User: The target is an antitoxin from Streptomycetaceae: METKTYTTIDLRKGMGEILDRTRIAGEAAAITRKGKTVAYLVPAEWFEQMARGHQSHEDRRETA

The starting antibody Fv, numbered sequentially along each chain, is: VH: QVQLVQSGAEVKKPGSSVKVSCKSSGGAIILDIISWVRQAPGQGLDWMGGIGVIFDNRAYAQKFQGRVTISADIFSNTAYMELNSLTSEDTAVYFCARKMFKGGPFTIDVWGQGTTVTVSS VL: QSALTQPPAVSGTPGQRVTISCSGSDSSFGRQAINWYQQFPGTAPKLLIYSNNNRPSVVPDRFSGSKSGTSASLAISGLQSEDEAEYYCAAQGSSPLITVFGGGTQLTVL

Predicted starting complex, target first:
Amino acid sequence: METKTYTTIDLRKGMGEILDRTRIAGEAAAITRKGKTVAYLVPAEWFEQMARGHQSHEDRRETA
Amino acid sequence: QVQLVQSGAEVKKPGSSVKVSCKSSGGAIILDIISWVRQAPGQGLDWMGGIGVIFDNRAYAQKFQGRVTISADIFSNTAYMELNSLTSEDTAVYFCARKMFKGGPFTIDVWGQGTTVTVSS
Amino acid sequence: QSALTQPPAVSGTPGQRVTISCSGSDSSFGRQAINWYQQFPGTAPKLLIYSNNNRPSVVPDRFSGSKSGTSASLAISGLQSEDEAEYYCAAQGSSPLITVFGGGTQLTVL
Repeated sequence: METKTYTTIDLRKGMGEILDRTRIAGEAAAITRKGKTVAYLVPAEWFEQMARGHQSHEDRRETA
Repeated sequence: QVQLVQSGAEVKKPGSSVKVSCKSSGGAIILDIISWVRQAPGQGLDWMGGIGVIFDNRAYAQKFQGRVTISADIFSNTAYMELNSLTSEDTAVYFCARKMFKGGPFTIDVWGQGTTVTVSS
Repeated sequence: QSALTQPPAVSGTPGQRVTISCSGSDSSFGRQAINWYQQFPGTAPKLLIYSNNNRPSVVPDRFSGSKSGTSASLAISGLQSEDEAEYYCAAQGSSPLITVFGGGTQLTVL
């Protein structure tokens, strides 16, 4: 997934646009403070798809 | 500009194992799926398995189940595929590929250069 | 996910339009996004088309994809000798972790 970096100032000034890129373009946003990543915003659909496999007891072979 | 660089060619004896590495440069793999696909001489693409890196979710094709292990190390940004109990029918080029979320379904958009594994007695 | 079927070979002459078909064997095909890959001998596959009809900016616009409920197609207009390659369709299987490939189609430019 493409990841774009934003400061906390960028997030405060452009939260709507960042959320739109996250949902529509399917991009992660790495939120930085003083050059350190402190959080990620991720598309909900991406999280749900990845978590669906994790929700099982273990990753298992798929029947072909 | 993500690139996947695989480990070099290997010649193996029947009954042995091979472990192929796939290092990503230009982007982290933690949010992606890494797929492994092989191609025997003159044959098509044969999906072996994949790993969802962030949650360590793994799936394998039934024909390889029990012989293949796929793993990833987020600190080295490297995925691995290990295939055990090799036979001559495992002679192939082995590819890793990045499967990336593109606003909907995941898409293989970057391939490694391939690793030739030759199994001969 | 069931198999994806492609013709084993197609051919054309320079300047012509050719199509390569891809069909699924079950009803899930209509819900699936179809990708297309180009592979030259001795090289890795490259993404040509994703999600049925989207073209990466680096891919020439003479490549296009389409899908109906029973079949997907890759179309190559203005055929060139350098288009001689193997072409694969692919779909996501029952989870995002799974990829299903078609058997491949060898395109020959005469």

Advisor: All structures and binding effects here are computed predictions, not measurements.

User: Do VH Gly52 to Tyr, VH Arg58 to Gln and VL Pro96 to Ile weaken the interaction?

Advisor: Yes, the predicted interaction weakens greatly, so the starting design remains the template. Originally, VH Gly52 and Arg58 graze target Met50 and Arg60 respectively, and VL Pro96 rests against target Gln49. The variant has no reliable pose. Tyrosine may not fit where glycine sat, but this round cannot separate the mutations.

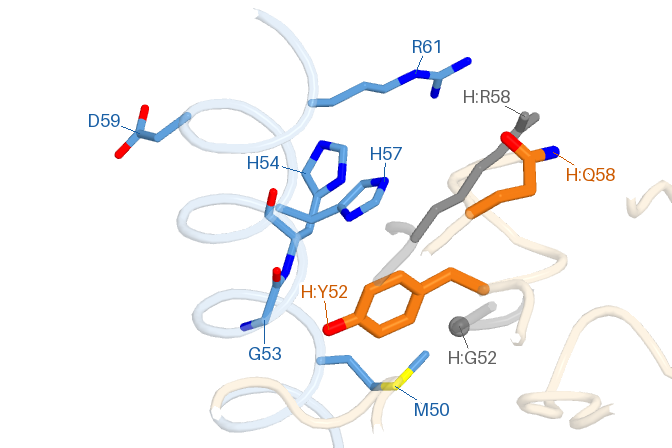
VH Gly52 to Tyr and Arg58 to Gln near target Met50, His54 and His57, with old side chains gray, new ones orange and target residues blue. Only one of the repeated predictions is pictured each time, with dashes for its possible hydrogen bonds; some don't hold up in repeat predictions, and the text doesn't count them.

User: Tighter or looser binding after VL Leu97 to Ile?

Advisor: Neither, really, in the prediction. The pose shifts, but neither side chain at this CDR-L3 position keeps steady contact with the target. The template stays.

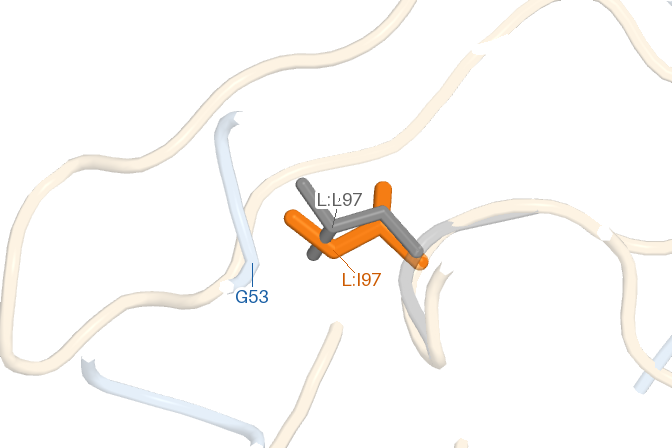
VL Leu97 to Ile near target Gly53, with the old binder laid onto the new pose.

User: How would VH Ile33 to Ser, Asp56 to Glu and Phe101 to Leu change engagement?

Advisor: They weaken predicted engagement and are dropped. In the template, VH Ile33 lies against target Met50, VH Asp56 has no steady partner, and VH Phe101 nestles among target Met1, Gly26, Pro43, Glu45 and Trp46. Shrinking two hydrophobic side chains plausibly costs packing, though no dependable pose shows this.

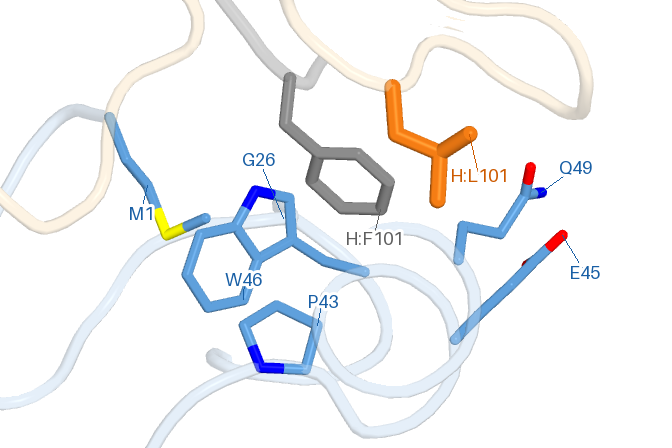
VH Phe101 to Leu near target Met1, Pro43 and Trp46.

User: Can a variant with VH Phe101 to Val, VH Gly104 to His and VL Ser95 to Arg out-bind the template?

Advisor: No, it is predicted to fall short, and the template stands. In a shifted pose, VH Val101 no longer reaches target Glu45, and VH His104 loses glycine's backbone hydrogen bond to target Gln49. VL Arg95 only brushes target Glu62. Elsewhere, VH Leu31 gains target Tyr40 but loses its backbone bond to target Trp46, and VH Phe106 leaves target Met50. The losses seem to outweigh the new packing.

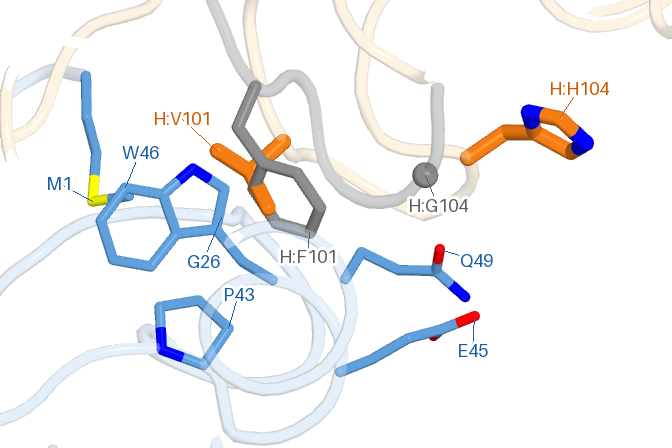
VH Phe101 to Val and Gly104 to His near target Glu45, Trp46 and Gln49.

User: Are VH Leu31 to Pro, Asp32 to Leu and Gly52 to Tyr predicted to improve on the template?

Advisor: No, they are a large step backward and are discarded. In the template's CDR-H1, VH Leu31 packs against target Met1 and Trp46 and bonds to the latter through its backbone, while VH Asp32 hydrogen-bonds to target Met1's backbone. Proline could distort this loop, leucine's side chain cannot hydrogen-bond, and tyrosine may crowd target Met50. Without a trustworthy pose, these remain inferences.

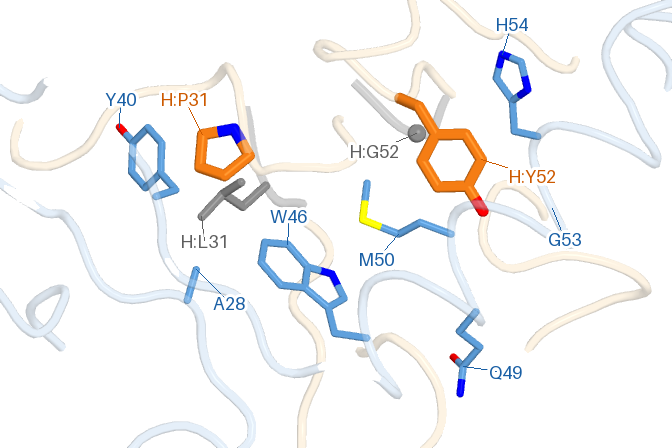
VH Leu31 to Pro and Gly52 to Tyr near target Tyr40, Trp46 and Met50.

User: Briefly: VL Ser94 to Thr and binding?

Advisor: Essentially no predicted effect, so the template is unchanged. Neither small hydroxyl side chain engages the target steadily from this spot in CDR-L3.

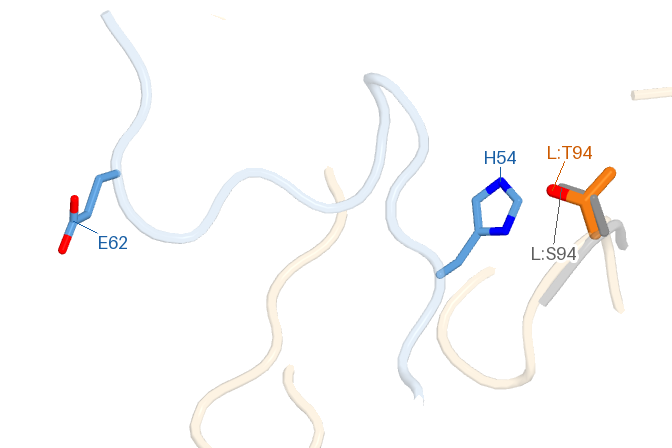
VL Ser94 to Thr near target His54 and Glu62.

User: Does VH Ile54 to Tyr weaken the interaction?

Advisor: No, the modelled interaction tightens, and this becomes the template. Like isoleucine, the CDR-H2 tyrosine sits against target Trp46, but its ring may suit the broad indole better. The benefit could also be indirect: VH Ile30 now reaches target Tyr40, and VH Leu31 reaches target Tyr40 and Val42, although VH Asn57 loses its hydrogen bond to target Met50's backbone.

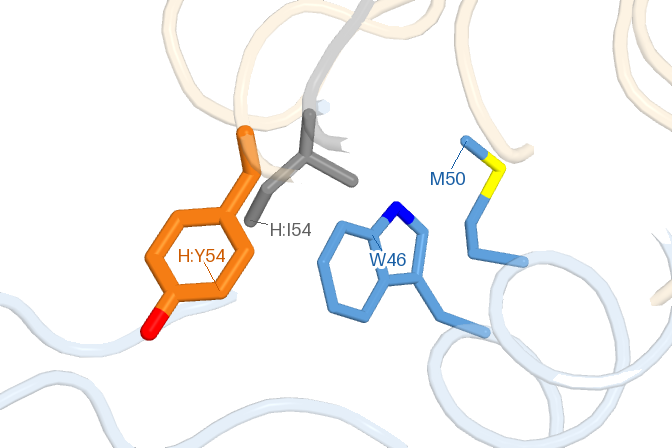
VH Ile54 to Tyr near target Trp46 and Met50.

User: Tighter or looser after VH Asn57 to His, VL Ser94 to Asp and VL Ser95 to Asn?

Advisor: Tighter, by prediction, and all three join the template. VH His57 leans on target His54, as asparagine did. Where the serines had no steady partners, VL Asp94 skims target Arg52 and VL Asn95 skims target Arg52 and Gly53. VL Pro96 also gains packing against that glycine. Aspartate near arginine may add charge attraction, but no single mutation can take the credit.

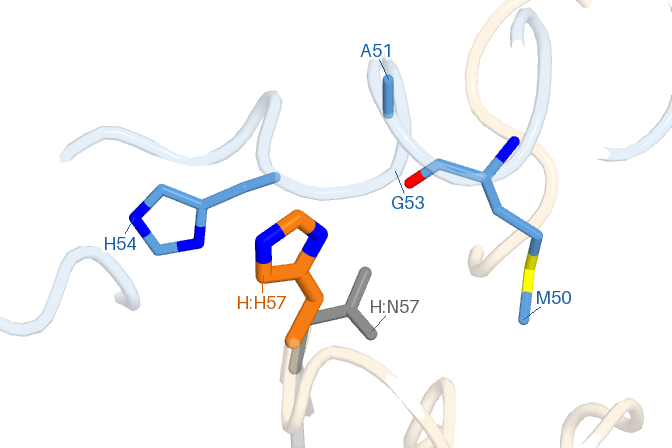
VH Asn57 to His near target Met50, Gly53 and His54.

User: How would VH Gly52 to Tyr, Gly104 to Val and Phe106 to Thr change engagement?

Advisor: They sharply weaken computed engagement, so the template holds. Its VH Gly104 makes a backbone bond to target Gln49, and VH Phe106 covers target Trp46, Gln49 and Met50. The variant cannot be placed confidently. Adding bulk at both glycines while removing an aromatic ring probably spoils the fit against this helix.

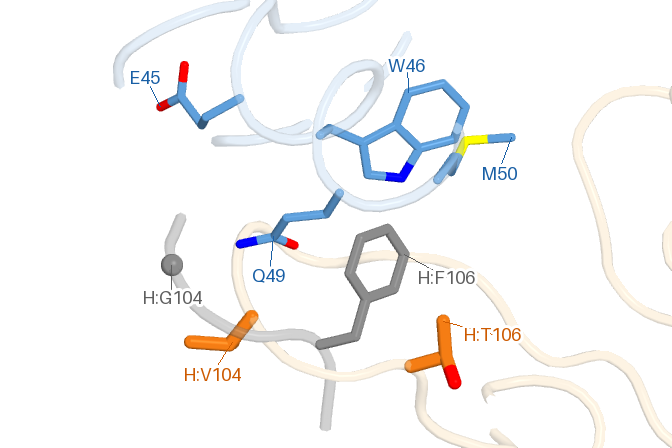
VH Phe106 to Thr and Gly104 to Val near target Trp46, Gln49 and Met50.

User: Can the VH Phe101 to Gly variant out-bind the template?

Advisor: No, it falls far short in the prediction and is not kept. Glycine removes the CDR-H3 ring that lay against target Met1, Pro43, Glu45 and Trp46, and no convincing pose remains. This lone mutation suggests the ring is an anchor, though added loop flexibility may also matter.

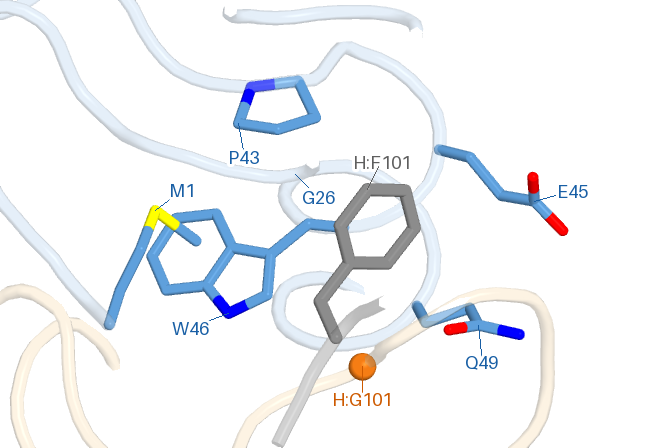
VH Phe101 to Gly near target Met1, Pro43 and Trp46.

User: Are VH Leu31 to Trp, Phe55 to Met and His57 to Ser predicted to be an improvement?

Advisor: Yes, an improvement, and they enter the template together. The pose shifts. VH Trp31 keeps leucine's contacts, adds target Ala28 and hydrogen-bonds to target Thr3, as suits a large ring with a polar NH. VH Met55 retains target Phe47 and Met50 while trading target Trp46 for His54. VH Ser57 hydrogen-bonds to target His54 and packs against target His54 and His57. VH Arg58 gains a backbone bond to target His57, while VH Ile30 leaves target Tyr40. Any of the three mutations could account for the gain.

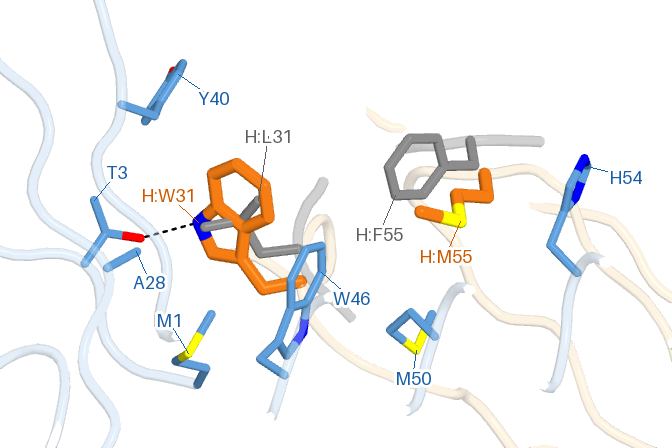
VH Leu31 to Trp and Phe55 to Met near target Thr3, Ala28, Trp46 and Met50.

User: Briefly: VH Asp32 to Val and binding?

Advisor: It impairs predicted binding, so aspartate stays. Valine loses the hydrogen bond to target Met1's backbone and merely grazes target Met50. VH Trp31 and Met100 both slip off target Met1 and pick up target Glu27, suggesting that aspartate helps hold the target's N-terminus in place.

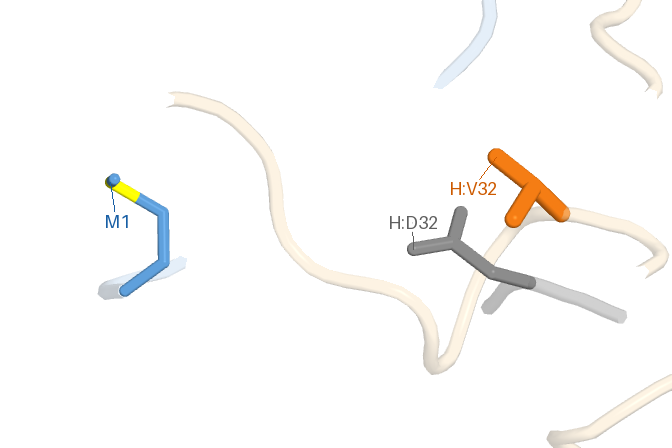
VH Asp32 to Val near target Met1.

User: Do VH Asp32 to Leu, Asp56 to Glu and Phe101 to Tyr weaken the interaction?

Advisor: Yes, they are expected to weaken it, and none is retained. VH Leu32 loses the bond to target Met1, while VH Glu56, like aspartate, hardly meets target His57. VH Tyr101 gains a hydrogen bond to target Glu45 but gives up packing on target Met1. A poorer hold on that methionine may again be the cost.

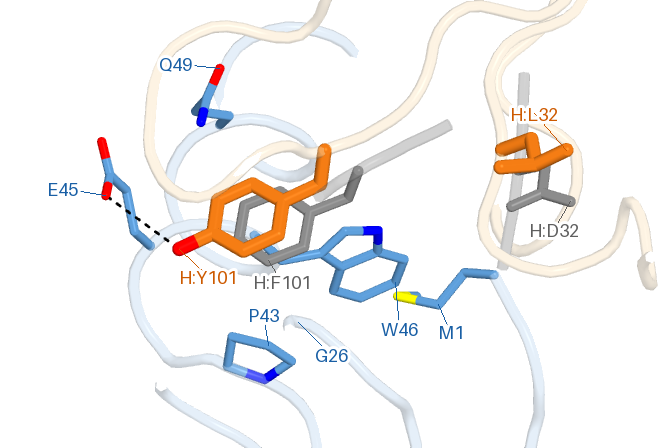
VH Phe101 to Tyr and Asp32 to Leu near target Met1, Glu45 and Trp46.

User: Tighter or looser after VH Trp31 to His, Arg58 to Leu and Phe101 to Leu?

Advisor: Much looser, as modelled, leaving the template in place. Histidine probably cannot match VH Trp31's reach across target Met1, Ala28, Tyr40, Val42 and Trp46, and VH Leu101 offers less surface than phenylalanine. VH Arg58 bonds to target His57 through backbone, so its replacement is harder to judge. There is no credible pose to settle the cause.

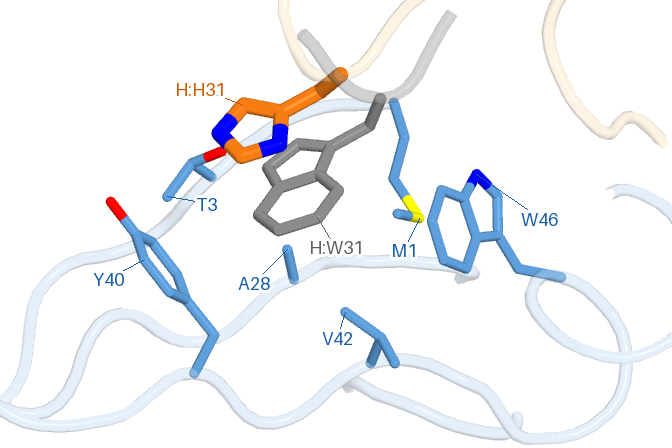
VH Trp31 to His near target Thr3, Tyr40 and Trp46, with the variant laid onto the template's pose.

User: How would VH Arg58 to Ser, VH Phe101 to Tyr and VL Leu97 to Val change engagement?

Advisor: They weaken predicted engagement and are set aside. VH Ser58 loses the backbone bond to target His57, VH Tyr101 again misses target Met1, and the shorter VL Val97 lets go of target Gly53. VH Met55's packing and VH Ser57's hydrogen bond with target His54 also disappear, so the damage may be spread across the interface.

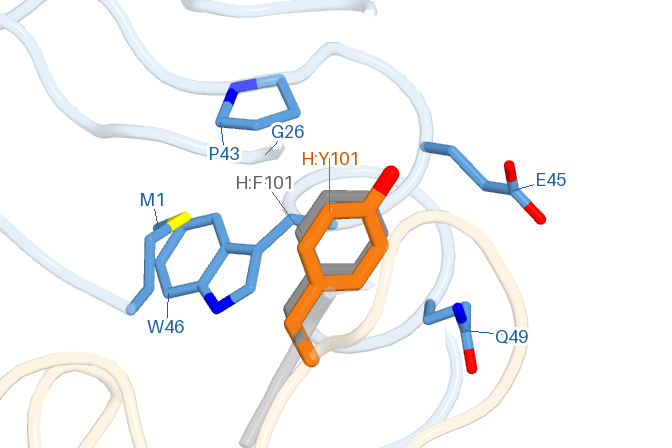
VH Phe101 to Tyr near target Met1, Pro43 and Trp46.

User: Which design is best overall, and what does this target want?

Advisor: The best carries VH Trp31, Tyr54, Met55 and Ser57 with VL Asp94 and Asn95. It is predicted to bind far better than the start, with moderate confidence in its interface: VH: QVQLVQSGAEVKKPGSSVKVSCKSSGGAIIWDIISWVRQAPGQGLDWMGGIGVYMDSRAYAQKFQGRVTISADIFSNTAYMELNSLTSEDTAVYFCARKMFKGGPFTIDVWGQGTTVTVSS VL: QSALTQPPAVSGTPGQRVTISCSGSDSSFGRQAINWYQQFPGTAPKLLIYSNNNRPSVVPDRFSGSKSGTSASLAISGLQSEDEAEYYCAAQGDNPLITVFGGGTQLTVL

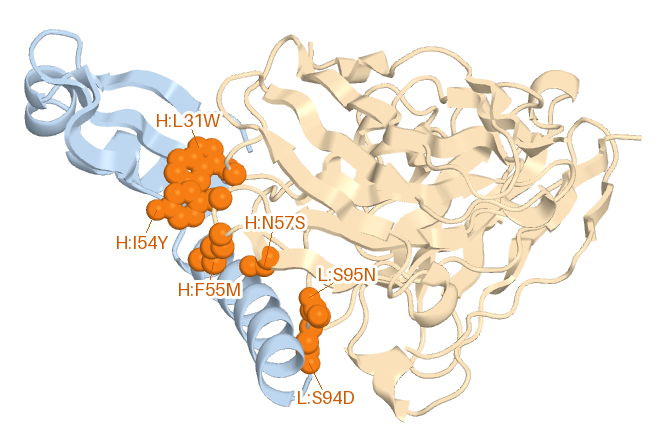
The final complex, with the target pale blue, the binder pale orange and side chains that differ from the start as orange spheres.

The predictions favor aromatic packing around target Trp46, from VH Trp31, Tyr54, Phe101 and Phe106, and a hydrogen bond from VH Asp32 to target Met1. Single mutations support VH Tyr54, Phe101 and Asp32; the other preferences rest on combined mutations and contacts. Along the target's helix, these include hydrophobic VH Ile33 and Met55 against target Met50, a small polar VH Ser57 by target His54, and backbone bonds from VH Gly104, VH Arg58 and VL Asp94 to target Gln49, His57 and Arg52 respectively.

The predictions disfavor hydrophobic replacements for VH Asp32, and every variant that shrinks VH Phe101 or adds a hydroxyl to it. Bulk at VH Gly52 or Gly104 also looks risky, though it appears only alongside other mutations.